# Designing a nanobody against a DnaA domain protein

How can a binder grip a surface that is both oily and acidic? This site, made of helices and a short loop, mixes leucines and tyrosines with aspartate and glutamate. Burying the nonpolar groups releases water, but any carboxylate or backbone group buried alongside them needs a new polar partner.

The target was the chromosomal replication initiator DnaA C-terminal domain-containing protein from a Pseudonocardiales bacterium, and the binder was a 123-residue nanobody. All structures and binding outcomes here were computed, not measured.

Target sequence: MSNSSSPYAPRRRLRSSLRQIQELVADYYALGPGELLGRSRTRELSAARHLAIYLAHEITGASLRALGEAFQRDHTTVLYALRRVSADLGRDPCAVAALETLRRQLETAQQPSEENQLVQLHPMEGGS

Starting nanobody: QVQLVESGGGLVQAGGSLRLSCTASGRTSSILQMAWFRQAPGKERDRVSAIAIFADSSWYHDSVKGRFTISRDNAKNTVYLQMNSLKPEDTAVYYCAAKVRIVRSNSDDYDYWGQGTQVTVSS

Structure prediction before any mutation:
Amino acid sequence: MSNSSSPYAPRRRLRSSLRQIQELVADYYALGPGELLGRSRTRELSAARHLAIYLAHEITGASLRALGEAFQRDHTTVLYALRRVSADLGRDPCAVAALETLRRQLETAQQPSEENQLVQLHPMEGGS
Amino acid sequence: QVQLVESGGGLVQAGGSLRLSCTASGRTSSILQMAWFRQAPGKERDRVSAIAIFADSSWYHDSVKGRFTISRDNAKNTVYLQMNSLKPEDTAVYYCAAKVRIVRSNSDDYDYWGQGTQVTVSS
């Protein structure tokens, strides 16, 4: 079975989509700047990276090579992440819930509205 | 629609400790992340720590890592900031913030903010 019928967006749009997914997942896990693509391997960071790679593959259909470039990992690490998350989804309801929440948030983040600029309703200054 | 109320601020000597609390009410099930920010007079507001509600994952600014601990009590819809080994440079108004949408900017993208609580660390 060939995937020839699904030309994903031009390379600029693919890189933009992969970056958006990385930023979504980093924000979902409350990561600091650059931590998702960094070298630290805490349990939480590894889980976040694996899930981000999985979501990126699912949403964009990007090749192992393209995912490796976007995530600064070799393709064997990318493949491990895909297999690991796939296994977790088959037995861990928390992994399923996280993925579903991320899918919803990705859809919401891509659909701006006239009211998404509500920051003026919540003053940034605290009491003095 | 979410309301945040901070408490626990005050005056403390350097080396001391304080615990800040932030209690959320309203549509709290929509909250994805809670964070503590601080702003000293004449300085920009900075994110100090954050906790992801679903992932139970925490982040700390380098200037507080090892001294501050963020935690939460889901039953009380409350997030805490335990501040140990306080220094005069930790003096600021501390704000609790909550996200119900995931966006790109750290400081401008939090949807709800508390009124702030003053922390003063004397030398």

Numbering runs sequentially along each chain, with no antibody scheme. Edits always refer to the binder, whose three variable loops are CDR1, CDR2 and CDR3.

## 1. K99R

Compared with the starting design, K99R showed a loss of predicted affinity. The CDR3 lysine had packed against target D27 and formed a salt bridge with it, whereas the mutant had no reliable pose. Arginine keeps the charge, so its broader, flat tip may have been the difficulty.

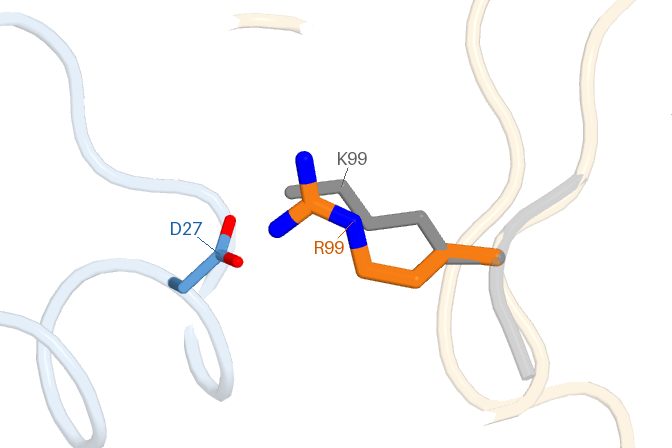
K99R beside target D27, overlaid on the earlier pose, with the old side chain gray, the new one orange and target residues blue. Each close-up shows one of several predicted models, with close polar atoms joined by dashes; the discussion ignores those that don't recur across predictions.

## 2. A52L/S57G

For A52L/S57G, the predicted verdict was an impaired binder. In CDR2, A52 had rested on target Y29, while S57 hydrogen-bonded to that residue's backbone and touched target E44. The mutant could not be placed with confidence. Leucine may have crowded the tyrosine, or the serine hydroxyl may have been missed.

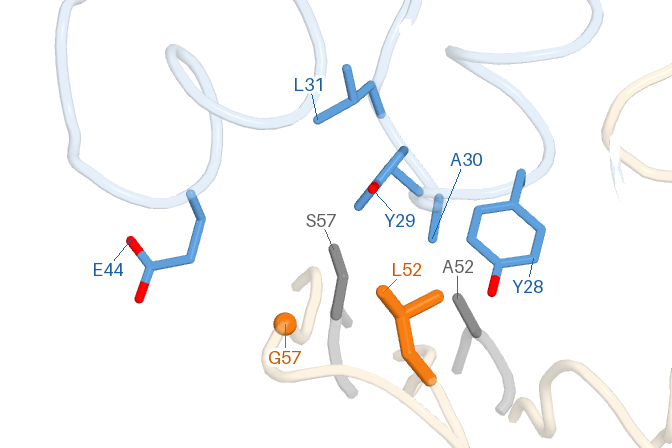
A52L/S57G with target Y28, Y29, A30, L31 and E44.

## 3. S107N

Judged against the starting design, S107N conferred no change in modelled binding. The pose moved, but neither side chain at this CDR3 position made lasting contact with the target. The edit was not kept.

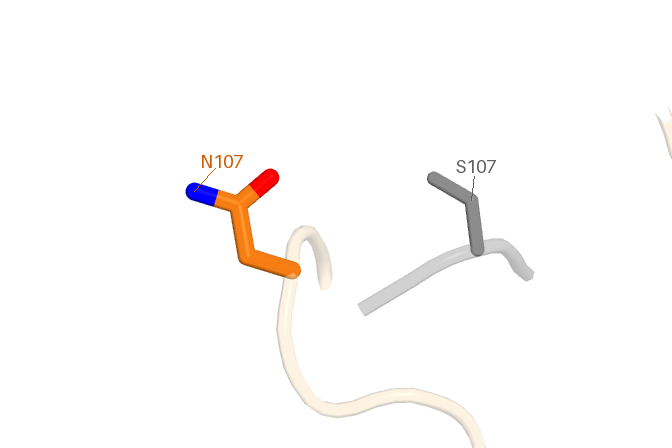
S107N, with the old binder overlaid on the new pose and no target residue near enough to draw.

## 4. I102L

After I102L, the binder was predicted to hold the target far more tightly. Both isomers packed from CDR3 against target L24, D27, Y28 and Q105, but with leucine the pose shifted and a backbone hydrogen bond to Q105 appeared. Branching farther from the backbone probably allowed a better fit. This became the best design so far.

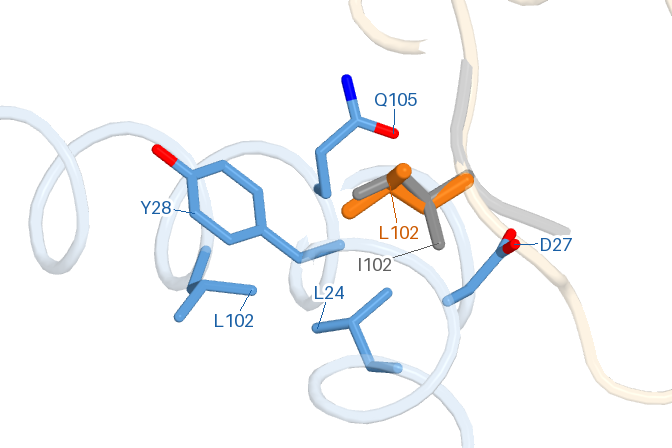
I102L among target L24, D27, Y28, L102 and Q105.

## 5. L32I/L102F

The computed effect of L32I/L102F was detrimental. CDR1 residue 32 moved from target Q105 to D27. Phenylalanine at binder position 102 touched only target A109, giving up all of leucine's contacts. The ring may have been too large, although either edit could have shifted the pose.

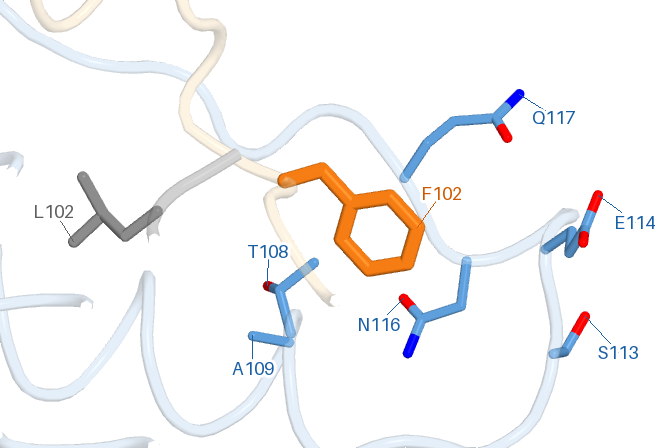
L102F near target T108, A109, S113 and E114.

## 6. S57R/L102I

Introducing S57R/L102I lowered predicted binding. The CDR2 arginine formed salt bridges with target E35 and E44 and hydrogen bonds to the target's Y29 and A30 backbone. Isoleucine, however, lost target Y28 and Q105 as the pose moved. Undoing the earlier leucine edit plausibly outweighed the new polar contacts.

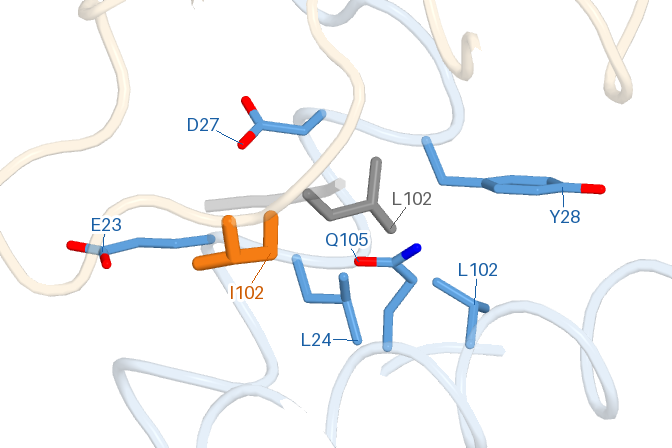
L102I with target L24, D27, Y28 and Q105.

## 7. R104Y

Compared with the best design so far, R104Y showed a loss of predicted affinity. The CDR3 arginine had only grazed target A109. Tyrosine packed against target Q20, L24, A109 and Q110 and hydrogen-bonded to the A109 backbone, while binder Q33 lost a hydrogen bond to target D27. Removing positive charge near an acidic surface may also have been costly.

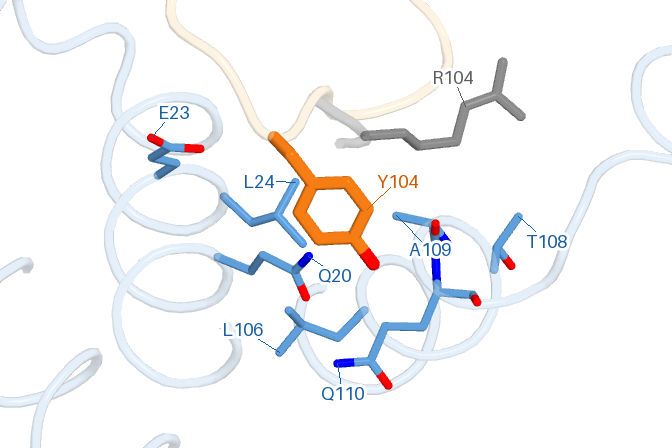
R104Y near target Q20, L24, A109 and Q110.

## 8. A50W/L102S/V103H

For A50W/L102S/V103H, the predicted verdict was a severely impaired binder. No trustworthy pose emerged. In CDR2, A50 had lain just within reach of target A30, and in CDR3, V103 had made a backbone hydrogen bond to target D27. Trading the well-packed binder L102 for a small polar serine was a likely cause, though neither new ring could be excluded.

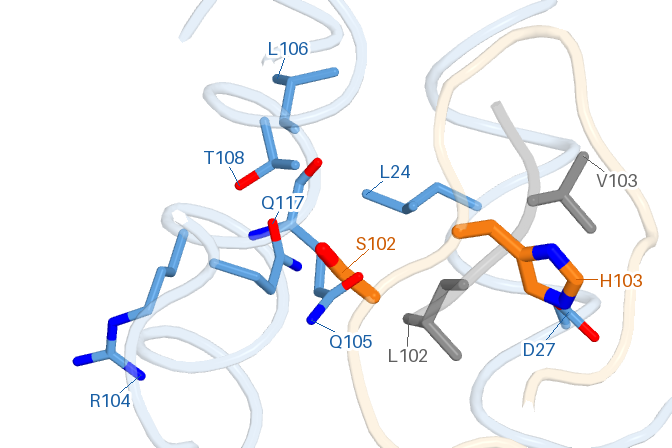
L102S/V103H overlaid on the earlier pose, near target L24, D27 and Q105.

## 9. Q33N/F54G/D56P

Judged against the best design so far, Q33N/F54G/D56P conferred improved modelled binding. In CDR1, the shorter asparagine kept the hydrogen bond to the target's D27 backbone but gave up a second bond to D27 and contact with target A30. CDR2 positions 54 and 56 still only skimmed target Y28 and E44, while a pose shift brought binder W59 onto target P33.

Glycine and proline may have favored a useful loop shape, and removing aspartate may have eased repulsion from the acidic site. No single edit could be credited, and all three were carried forward.

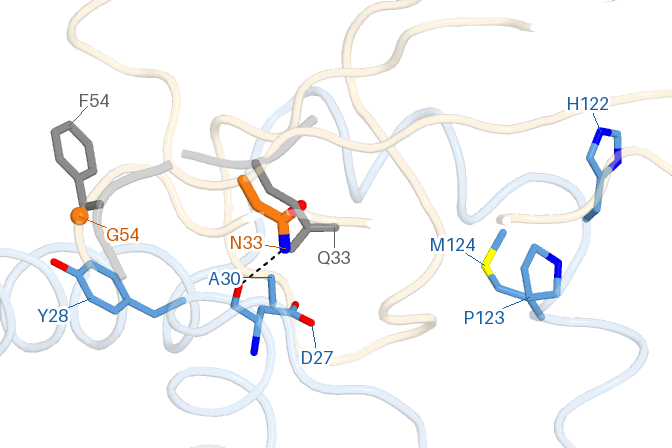
Q33N/F54G with target D27, Y28 and A30.

## 10. W59R

After W59R, the binder was predicted to hold the target far more loosely. The CDR2 tryptophan had covered the target loop at L31, G32 and P33. Arginine touched target A30 and L31 and formed a salt bridge with E35, but the pose shifted and binder L32 lost target T101. An ion pair apparently could not replace the broad aromatic face.

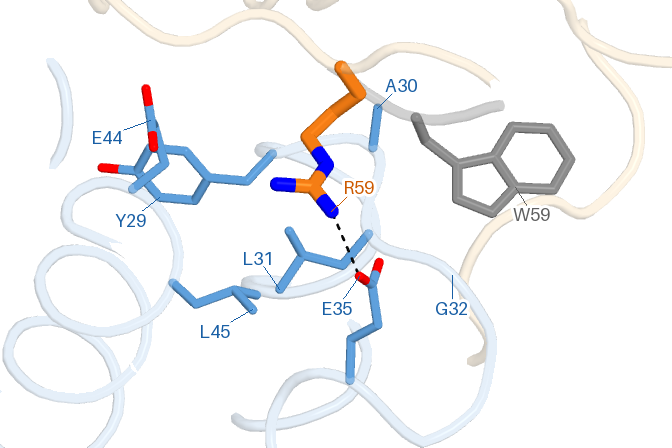
W59R beside target A30, L31, G32 and E35.

## 11. A55P/V103G

The computed effect of A55P/V103G was favorable. In CDR2, proline packed against both target Y28 and Y29, where alanine had by then reached only Y29. In CDR3, glycine restored the backbone hydrogen bond to target D27 that valine had lost along the way. Ring packing and backbone freedom could each have helped, and the pair joined the best design so far.

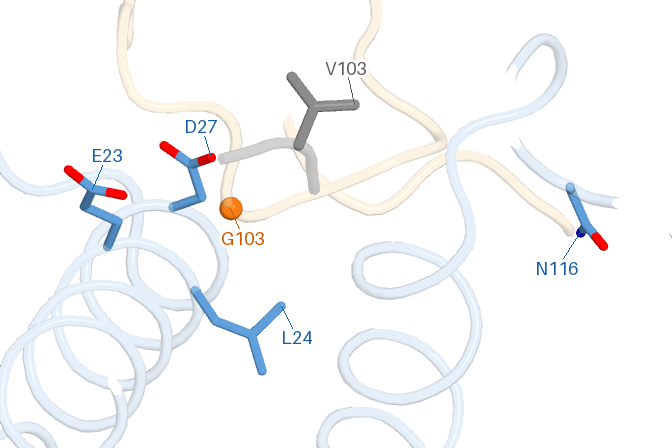
V103G near target E23, L24 and D27.

## 12. S57R

Introducing S57R alone left predicted binding about the same, and serine was retained. Arginine gained a salt bridge with target E35 and contact with L31, but gave up target E44 and the hydrogen bond to the Y29 backbone. This apparently even trade supported the suspicion that L102I had caused the loss in mutant 6.

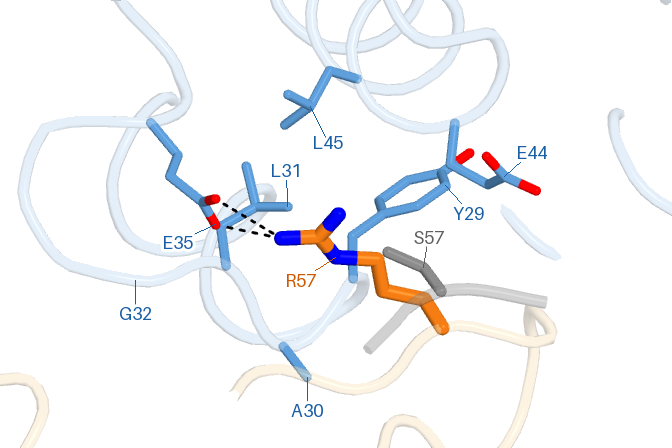
S57R with target Y29, L31, E35 and E44.

## 13. P56D/R104G/N106S

Compared with the best design so far, P56D/R104G/N106S showed a loss of predicted affinity. These CDR2 and CDR3 positions had little or no contact before or after. Yet the pose shifted, and binder N33 and S57 lost their hydrogen bonds to the target backbone. Altered loop shape or a more negative charge could have been responsible.

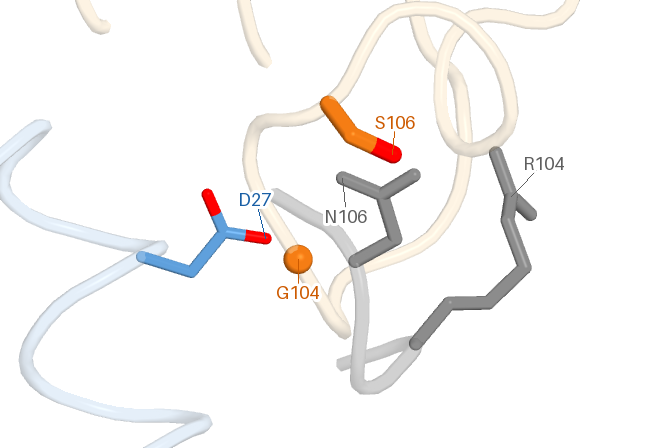
R104G/N106S with target D27, the old binder overlaid on the new pose.

## 14. S105G

For S105G, the predicted verdict was an impaired binder. This CDR3 position went from brushing target E23 to brushing D27. Binder R104 gained a salt bridge with target E23, and binder N33 an extra hydrogen bond to D27, so the contacts did not explain the loss.

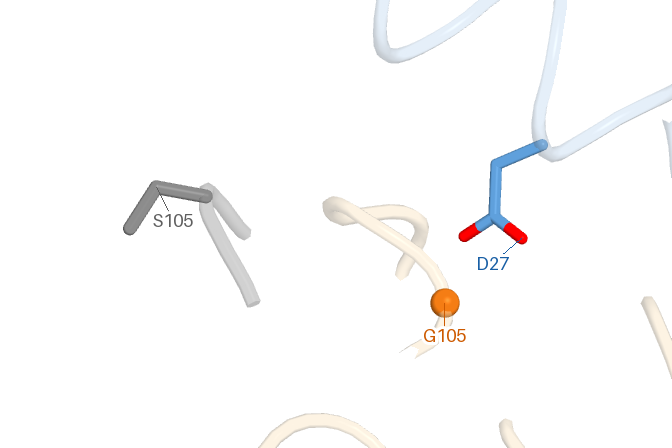
S105G near target D27, the old binder overlaid on the new pose.

## 15. S107K

Judged against the best design so far, S107K conferred no change in modelled binding and was not kept. Lysine reached from CDR3 to form a salt bridge with target D27, which serine had scarcely touched. Binder K99 already paired with that carboxylate, so a second cation perhaps added little.

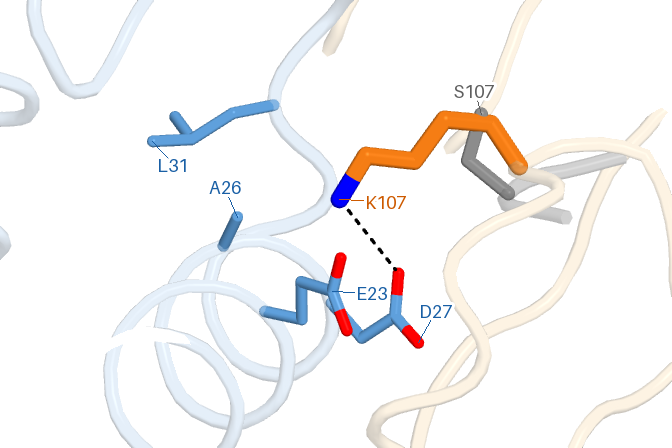
S107K with target E23, A26, D27 and L31.

## 16. L32W/G103A

After L32W/G103A, the binder was predicted to hold the target more loosely. The CDR1 tryptophan kept target T101 and Q105 and added target Y28 and L102. However, three CDR3 backbone hydrogen bonds disappeared: from binder position 103 to target D27, and from binder V100 and L102 to target Q105. Added bulk at either position may have displaced CDR3.

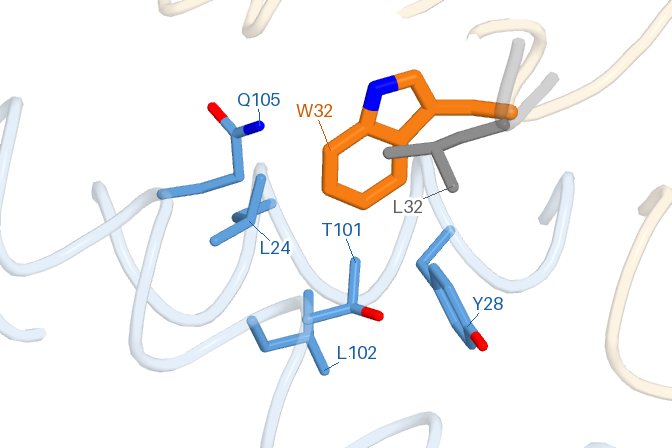
L32W among target Y28, T101, L102 and Q105.

## 17. G54T/P56I/K99Y

The computed effect of G54T/P56I/K99Y was strongly detrimental. No dependable pose was found. The two CDR2 positions had been marginal contacts, whereas tyrosine removed the charge that paired binder K99 with target D27. That loss was a plausible cause, though the β-branched residues may also have distorted CDR2.

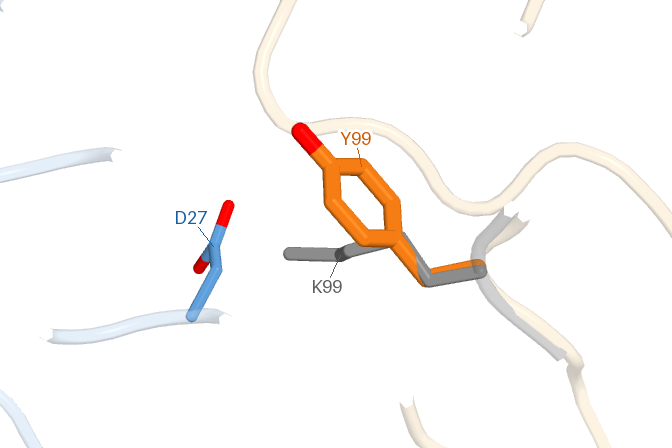
K99Y beside target D27, overlaid on the earlier pose.

## 18. L32T/N33I

Introducing L32T/N33I sharply lowered predicted binding. In CDR1, threonine surrendered most of leucine's packing on target T101 and Q105. Isoleucine touched target A30, but its side chain could not replace asparagine's hydrogen bond to the D27 backbone. Both positions probably had the wrong polarity for their surroundings.

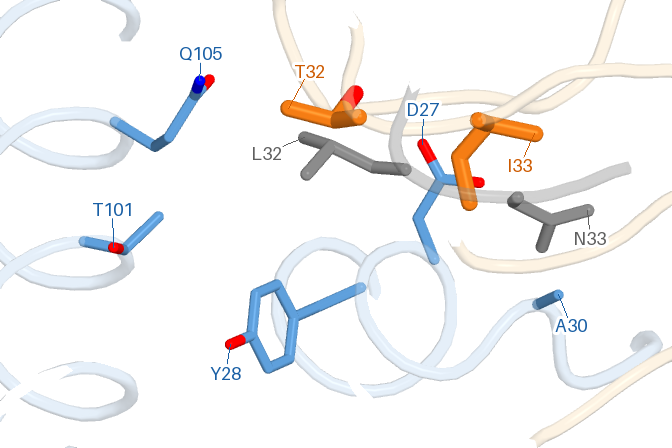
L32T/N33I with target D27, Y28, A30, T101 and Q105.

## The resulting design

Mutant 11 was the best design overall, carrying Q33N, F54G, A55P, D56P, I102L and V103G. It had a confidently modelled interface and was predicted to bind far better than the starting nanobody.

Final sequence: QVQLVESGGGLVQAGGSLRLSCTASGRTSSILNMAWFRQAPGKERDRVSAIAIGPPSSWYHDSVKGRFTISRDNAKNTVYLQMNSLKPEDTAVYYCAAKVRLGRSNSDDYDYWGQGTQVTVSS

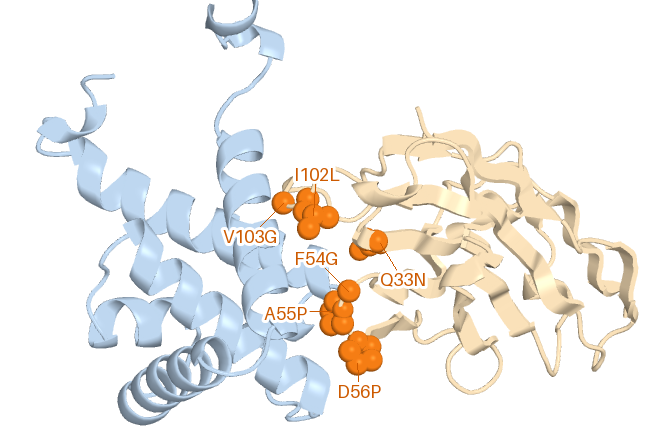
The final complex, with the target pale blue, the binder pale orange and side chains that differ from the start as orange spheres.

## What this target wants from a binder

The predictions favored closely fitted nonpolar side chains: leucine at binder position 102 against target L24, D27, Y28 and Q105, leucine at 32 against target T101 and Q105, and tryptophan at 59 across the target loop. Compact A52 and P55 in the binder suited the target's tyrosines.

They also favored specific polar partners. Target D27 engaged binder K99, N33 and the G103 backbone, while target Q105 bonded to the backbone of binder V100 and L102. Serine sufficed at binder position 57 for the target's Y29 backbone. The glycines and prolines at binder positions 54, 55, 56 and 103 were supported only in combination.

The predictions argued against replacing binder K99, even with arginine, against exchanging W59 for a charge, and against combinations that reshaped binder L32 or L102. Extra salt bridges brought no predicted gain despite the acidic surface, and wider contact did not help when existing hydrogen bonds were lost.